# Mutating a minibinder against a clostridial YlxR family protein

The target, a YlxR family protein from Clostridia: MCVACRQMKEKKELIKVTKPKEGPIQIDETGKLPGRGAYVCKNPDCVKKAKKARGFERAFKCALPEDLYEKLDEVAKDG

The starting minibinder, 78 residues long: SVDVEKMTPEELAEYIKKNAEDYDEEDAKIIVKLAEIVGELAKEKGPKEGMKEVIELVKEDDDAANIIQDLYFLFFDQ

Co-folded model of the target and the binder:
């Protein structure tokens, strides 16, 4: 489910961000990193909405790397 | 790779609980509860459809929805 629009989507329609038990919060392109996942549509509008609403901060209950939303925007434009 | 579709409901529940090792303590508790619910629904609907139904049941609980979605993609998505 996208953190912005809250619609259930197929995996290929979503960008996964993973908070591993150890290591940084990061975009998980393979979907195989161990840890808690959160998702946003491959859609620049959803990424912008997620940033404004702090969707990943709320999902992970912590601060994020500052450029995470910028990286997400780049991935969403390529999708 | 493991063929989750061939698991009994009990095997599926235990396999889900095994994934709790990858999560922090709070999320691991959620996984244990989800495993129990999935095990019950898989008795009627099988593993894949049982997990899909749990996704719908918990979609308003962000923590549970994120975790069960992770596991569904891991198990059934290429």
């Amino acid at each position: 489910m996208c953190v912005a629009c809250r619609q259930m989507k197929e995996k290929k329609e979503l960008i996964k961000v993973t908070k591993p038990k150890e290591g940084p919060i990061q975009i998980d392109e393979t979907g195989k990193l161990p840890g808690r996942g959160a998702y946003v549509c491959k859609n620049p509008d959803c990424v912008k909405k997620a940033k404004k609403a702090r969707g990943f901060e709320r999902a992970f209950k912590c601060a994020l790397p500052e450029d995470l939303y910028e990286k997400l925007d780049e991935v969403a434009k390529d999708g | 790779s493991v063929d989750v579709e061939k698991m009994t409901p009990e095997e599926l529940a235990e396999y889900i609980k095994k994934n709790a090792e990858d999560y922090d303590e709070e999320d691991a508790k959620i996984i244990v509860k989800l495993a129990e619910i999935v095990g019950e629904l898989a008795k009627e609907k099988g593993p894949k459809e049982g997990m899909k139904e749990v996704i719908e049941l918990v979609k308003e609980d962000d923590d549970a929805a994120n975790i069960i979605q992770d596991l569904y993609f891991l198990f059934f998505d290429q």

The site combined basic target residues, including R6, R36 and K61, with a strand surface around L14, G37 and Y39. The binder's fourth helix lay across it, with D62 near target R6, D63 near R36, and D70 and F73 against Y39. Binder Y23 and D27 also reached target R36.

All structures and outcomes here came from computational prediction, with no assay behind them. Each design was compared with the parent sequence, meaning the best one up to that point.

## E to D at position 60, A to L at 65, N to W at 66, D to W at 77

This design was predicted to bind worse. Binder L65 gained packing on target M1, W66 spread over M1, V3, R36, A38 and A59, and W77 still rested on K11. However, binder D63 and I67 stopped packing on target R36, so the added bulk may have displaced useful contacts.

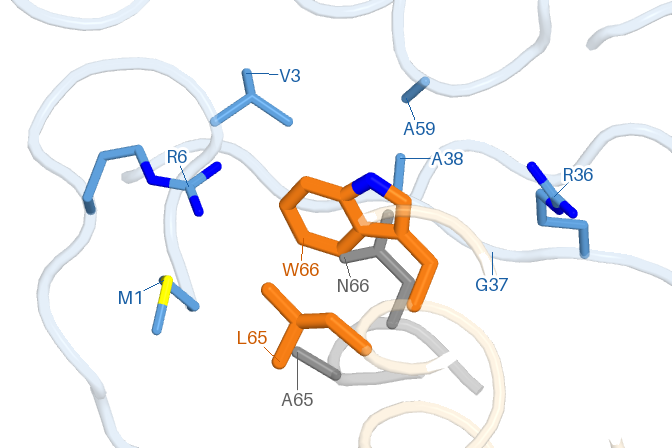
N to W at 66 and A to L at 65 near target M1, V3 and R36, with old side chains gray, new ones orange and target residues blue. Only one of the repeated predictions is pictured each time, with dashes for its possible hydrogen bonds; only those that persist from model to model count as bonds in the text.

## F to D at position 73

This mutation was predicted to diminish binding, and the complex could no longer be modelled reliably. The binder's phenylalanine had covered target E10, K11, L14 and Y39. A short, charged aspartate probably could not replace a ring on that partly hydrophobic surface.

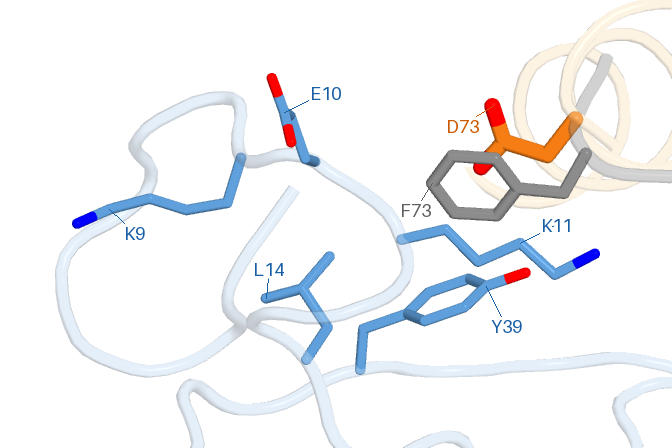
F to D at 73 beside target K11, L14 and Y39.

## D to E at position 62

Predicted binding was essentially unchanged, so the parent sequence stayed. The longer acid kept the salt bridge to target R6 and also reached R58, while binder I67 lost its packing on R36. The gain and loss may have cancelled.

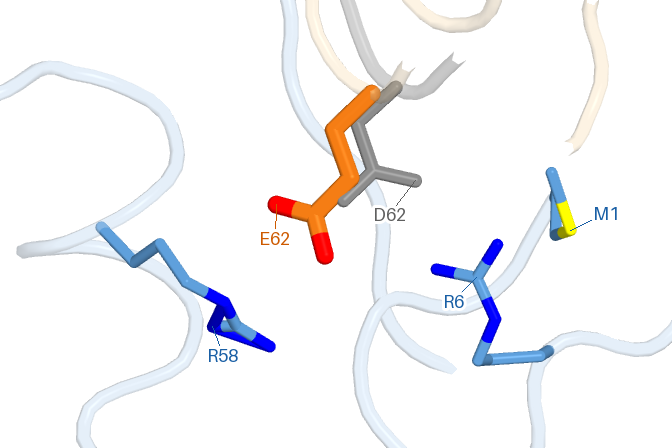
D to E at 62 with target R6 and R58.

## E to S at position 21, Y to W at 23, Q to N at 69, D to N at 77

Together these were predicted to bind far worse, with no dependable binding arrangement. Binder E21 had made a backbone hydrogen bond with target K21, Y23 had lain against G35 and R36, Q69 against Y39, and D77 against K11. Tryptophan may have been too large at 23, but it was not tested alone.

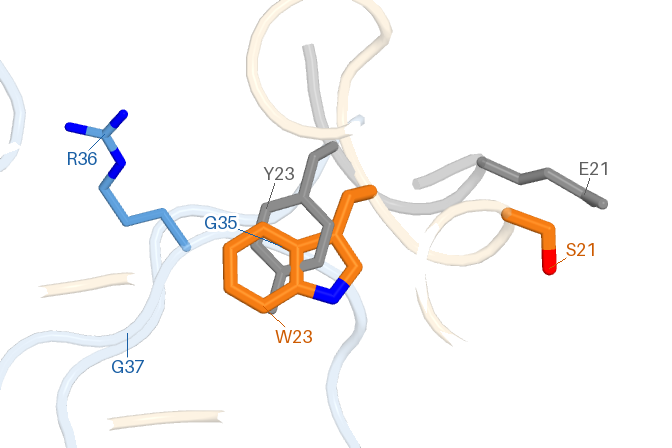
Y to W at 23 and E to S at 21, with target G35, R36 and G37.

## Y to Q at position 23

The model predicted worse binding. Binder Y23 had packed against target G35 and R36, whereas glutamine held no lasting contact. A flat ring can lie along an arginine side chain, which likely suited this spot better than a flexible amide.

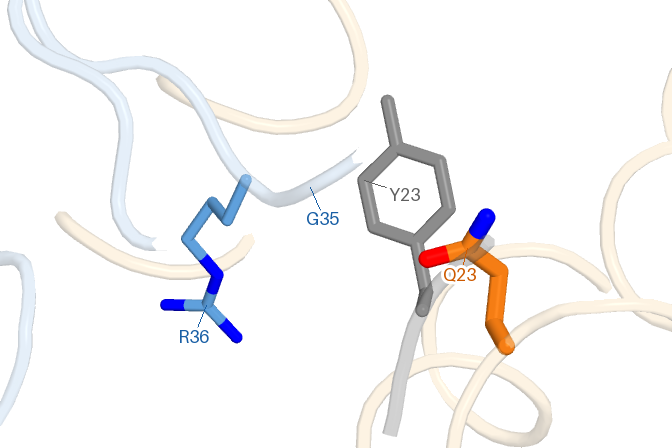
Y to Q at 23 beside target G35 and R36.

## D to E at position 22, Y to F at 23, D to E at 63, A to Y at 65

Modelled binding diminished sharply, and the binder's placement became uncertain. Binder D22 had touched target P34, Y23 and D63 had both engaged R36, and A65 had grazed M1. Three mutations were conservative, so the bulky Y65 was a plausible culprit, though small shifts around R36 could also have mattered.

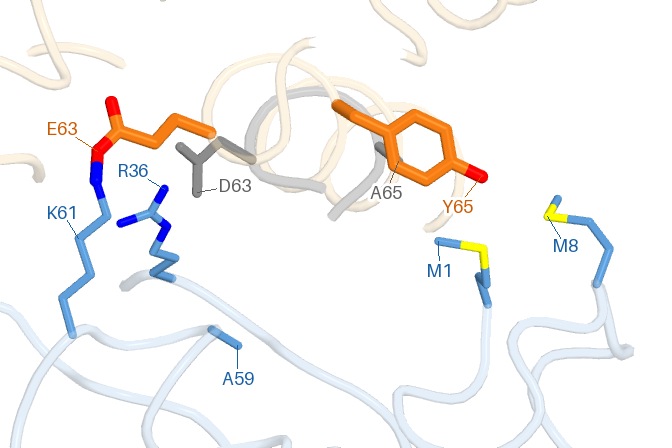
D to E at 63 and A to Y at 65, with target M1, R36 and K61.

## E to D at position 21, D to E at 63, I to S at 67, F to Y at 73

This combination was predicted to bind worse and gave no trustworthy complex. Binder D63 had paired with target R36 and K61, and I67 had packed on R36, something serine is poorly equipped to do. The effects of the changes at 21, near target K21, and 73, near Y39, could not be separated from these.

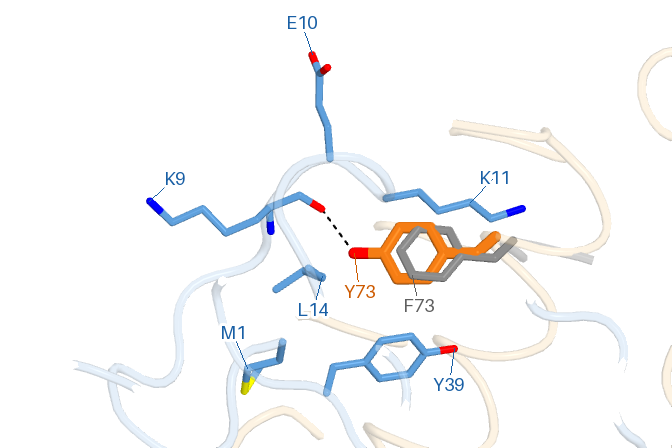
F to Y at 73 near target K11, L14 and Y39.

## D to Q at position 22, E to Q at 60, D to M at 63, D to L at 77

Removing these four acids was predicted to diminish binding. Binder M63 still lay against target R36 and K61 but could not form salt bridges, Q22 lost P34, and L77 only brushed K11. New salt bridges from binder E26 to target K61 and binder D62 to target R58 apparently did not compensate.

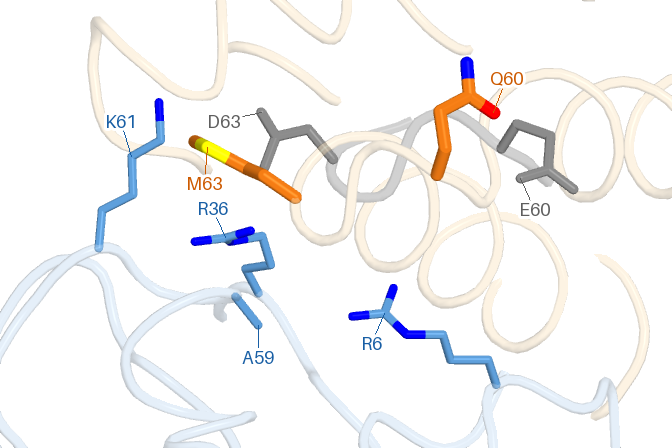
D to M at 63 and E to Q at 60, with target R6, R36 and K61.

## D to E at position 62, N to D at 66, Q to A at 69, L to Q at 74

These mutations were predicted to boost binding, and the design became the parent sequence. Binder E62 packed against target R6 while keeping its salt bridge, and D66, replacing a loosely engaged asparagine, paired with the same arginine. Binder A69 traded target Y39 for M8, which binder Y72 and F73 now also contacted. Binder Q74 only skimmed target K16 and G35.

The extra charge pairing and closer fit around M8 both plausibly helped. E62 had made no clear difference alone, which suggested that it needed its companions or that they supplied the gain.

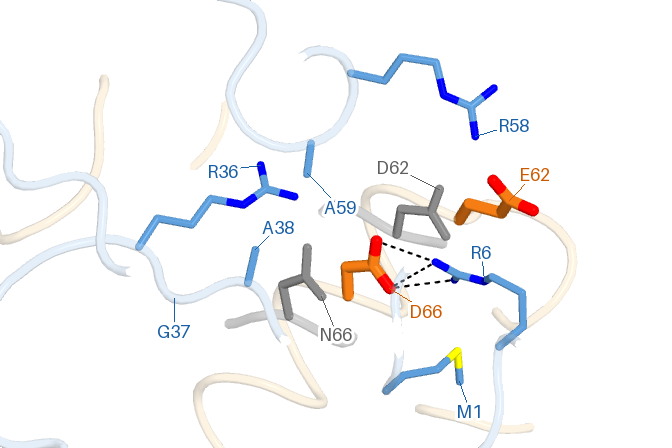
D to E at 62 and N to D at 66, with target R6, R36 and R58.

## D to L at position 70, Q to R at 74, D to A at 77, Q to L at 78

A large drop in binding was predicted, and no reliable complex emerged. Binder D70 had hydrogen-bonded to the target's G37 backbone and to Y39, a job leucine's side chain cannot do. The other positions had made only light contacts, making 70 the main suspect, although binder R74 also put positive charge near target K16.

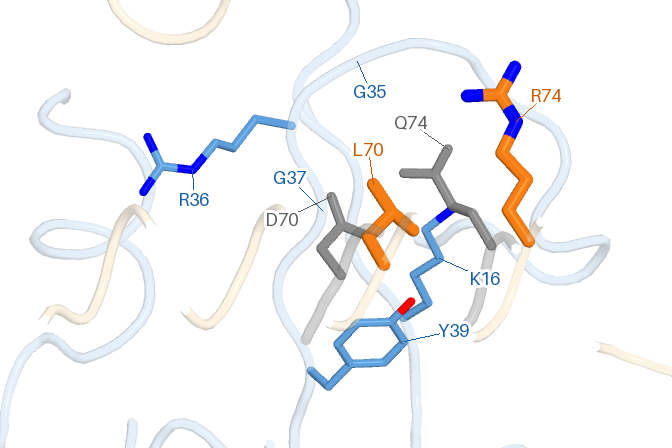
D to L at 70 and Q to R at 74, with target K16, G37 and Y39.

## D to E at position 27, I to Q at 67, A to F at 69, Q to S at 78

The design was expected to bind worse. Binder F69 reached target M1, M8, L14 and Y39, but binder Y72 and F73 lost M8, as though the new ring had crowded them out. Binder E27 kept its salt bridge to target R36 but lost K61, while Q67 loosened from R36 and D63 stopped pairing with it.

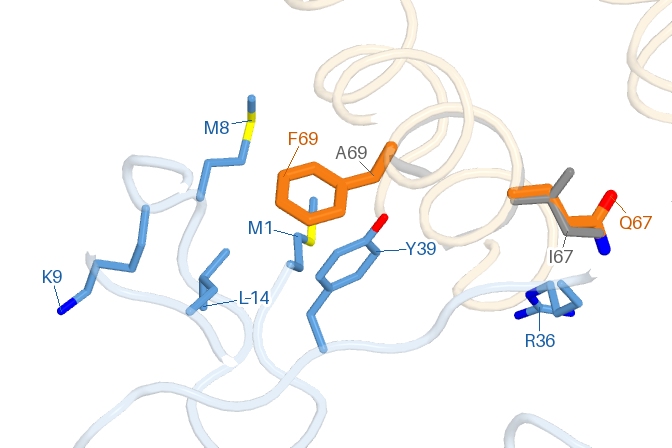
A to F at 69 and I to Q at 67, with target M8, L14, R36 and Y39.

## D to L at position 22, D to R at 70, F to Y at 73, Q to N at 78

Predicted binding was far worse, with the docking left uncertain. Arginine at 70 replaced the acid bonded to target G37 and Y39 with a long positive side chain, probably a poor match for this basic site. Binder positions 22 and 78 had been peripheral, and any effect of Y73 was obscured.

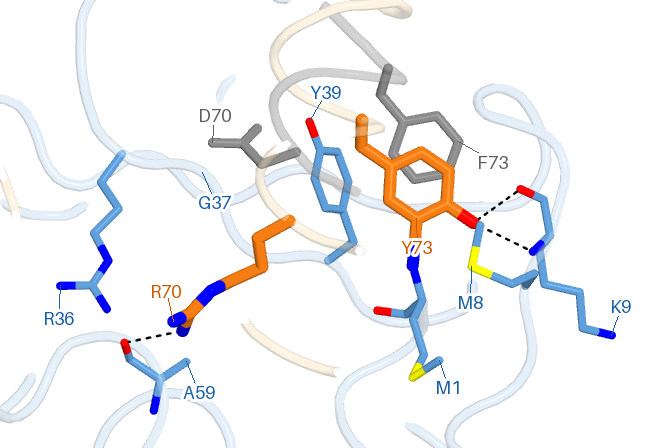
F to Y at 73 and D to R at 70, with target M8, R36, G37 and Y39.

## Y to S at position 23, E to D at 62, D to E at 66, D to T at 70

This set was predicted to diminish binding greatly and produced no convincing pose. It removed the binder's ring from target R36, changed the reach of both acids paired with R6, and replaced the carboxylate bonded to G37 and Y39. Threonine can hydrogen-bond but may have lacked the reach; no single cause was isolated.

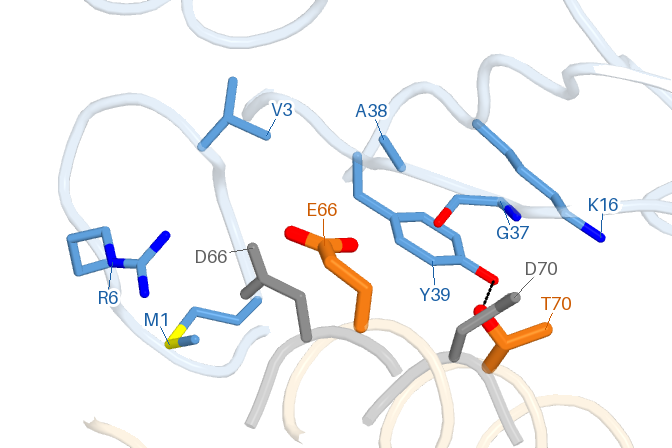
D to T at 70 and D to E at 66, with target R6, G37 and Y39.

## E to L at position 21, D to E at 22, Y to I at 23, E to Q at 62

Here the binder was predicted to bind worse. Binder I23 still packed on target R36, but L21 lost the backbone hydrogen bond with K21, which E22 only grazed. Binder Q62 stayed against target R6 without a salt bridge, suggesting that charge mattered there as well as shape.

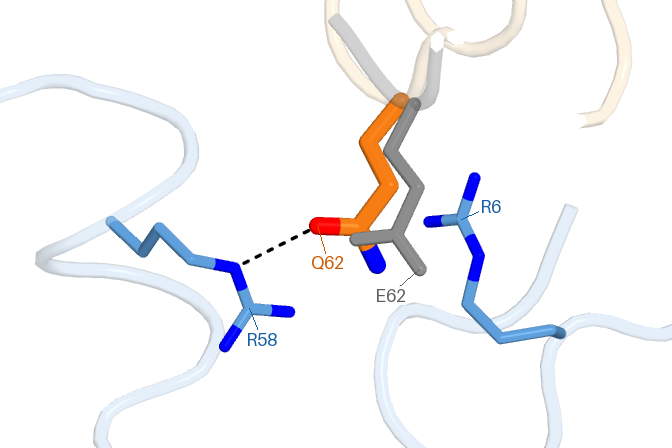
E to Q at 62 beside target R6 and R58.

## D to T at position 27, A to L at 69, D to F at 70, F to E at 73

The prediction was for much worse binding, without a credible complex. The binder gave up the acid paired with target R36 and K61 and enlarged the residue facing M8. It also put a ring where D70 had hydrogen-bonded and an acid where F73 had packed, probably mismatching both spots.

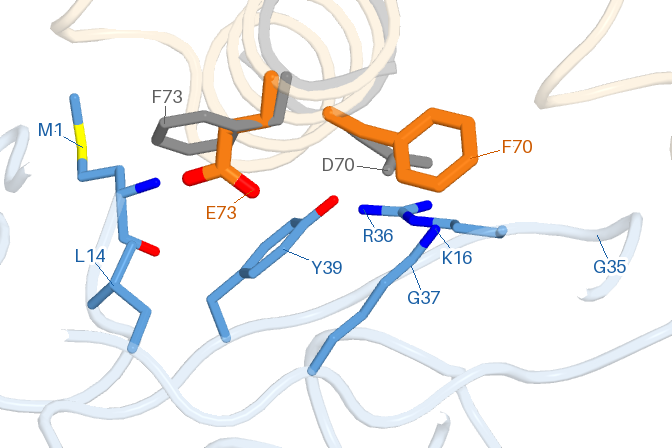
D to F at 70 and F to E at 73, overlaid on the parent's pose near target L14, G37 and Y39.

## F to Y at position 73

On its own, this mutation was predicted to boost binding, and it was carried forward. Binder Y73 kept the ring's packing on target M8, K11, L14 and Y39. It added hydrogen bonds to the backbones of M1 and K9, plus a backbone hydrogen bond with K11.

The hydroxyl likely satisfied polar groups at the edge of the hydrophobic patch. In the earlier designs carrying Y73, the accompanying mutations may have masked this benefit.

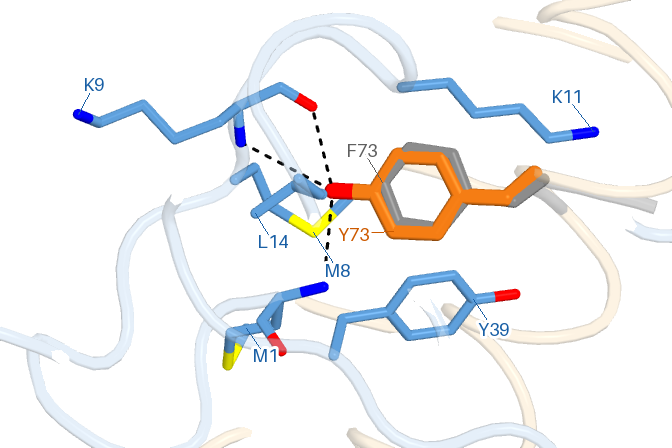
F to Y at 73 with target M1, M8, K9, K11, L14 and Y39.

## V to K at position 2, T to S at 8, D to N at 22, E to G at 49

This design was predicted to bind better and became the parent sequence. Binder positions 2, 8 and 49 had no persistent target contact before or after. At 22, packing on target P34 gave way to glancing contacts with K21, G35 and R36. The contacts did not explain the gain.

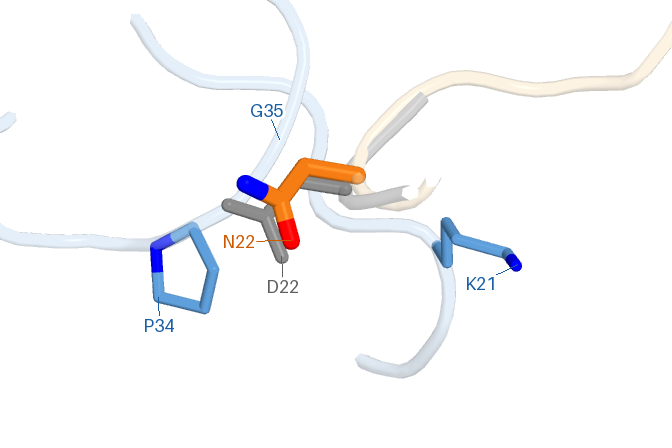
D to N at 22 near target K21, P34 and G35.

## E to K at position 26, D to N at 66, D to G at 70, Y to H at 73

These mutations were predicted to diminish binding severely. Binder G70 lost the hydrogen bonds to target G37 and Y39, and N66 had only a hydrogen bond to R6 in place of a salt bridge. The smaller H73 retained target M1, L14 and Y39 but lost M8, K9 and K11, while binder K26 drifted from target K61. Binder D63 and I67 also lost interactions with target R36, so the damage was probably shared.

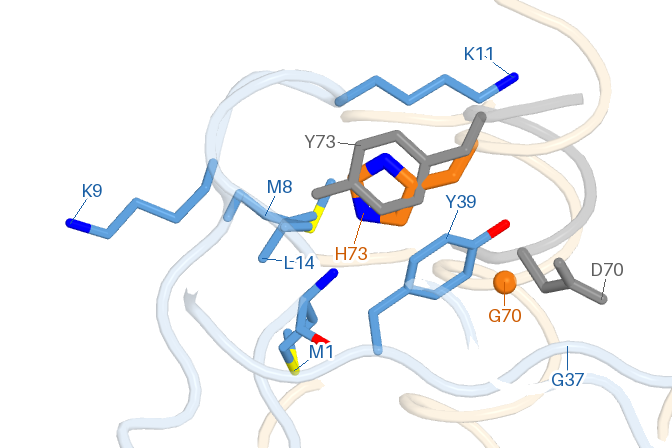
Y to H at 73 and D to G at 70, with target M8, L14, G37 and Y39.

## Y to A at position 15

Worse binding was predicted, although neither residue made steady contact with the target. Binder N22 and Y23 gained packing on target P34 and G35, while Y73 lost its backbone hydrogen bond with K11. Y15, in the first helix, may have supported the binder's fold, but the contacts left the cause unclear.

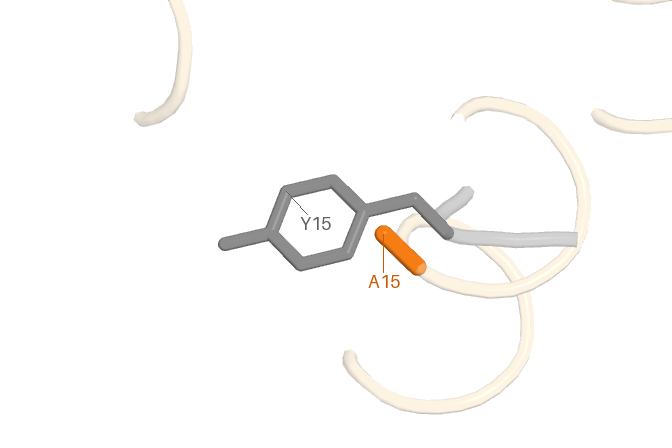
Y to A at 15, with no target residue close enough to be drawn.

## The best design and what the predictions favor

The best design overall: SKDVEKMSPEELAEYIKKNAENYDEEDAKIIVKLAEIVGELAKEKGPKGGMKEVIELVKEDEDAADIIADLYYQFFDQ

It carried K2, S8, N22, G49, E62, D66, A69, Y73 and Q74. It was predicted to bind far better than the start, with a confidently modelled interface.

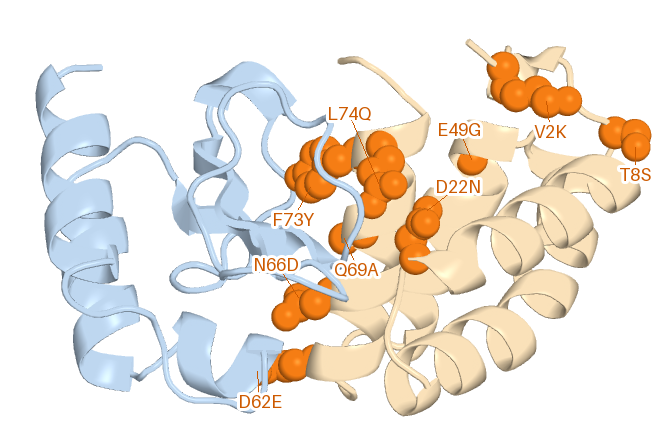
The final complex, with the target pale blue, the binder pale orange and side chains differing from the start as orange spheres.

The predictions favored acids facing the target's basic residues: binder E62 and D66 at R6, with E62 also reaching R58, and binder D27 and D63 at R36 and K61. Binder Y23 and I67 supplied packing against R36. Aspartate at 70 bonded to target G37 and Y39, and every design replacing it was predicted to bind far worse, though each carried other mutations.

The clearest single gain came from tyrosine at 73, which combined packing on target M8, L14 and Y39 with hydrogen bonds to the backbone. A small residue at 69 appeared to leave room for binder Y72 and Y73 around M8. The predictions argued against an acid at 73, glutamine at 23 and trimming Y15, and more tentatively against neutralizing the interface acids or adding bulk at 65, 66 and 69.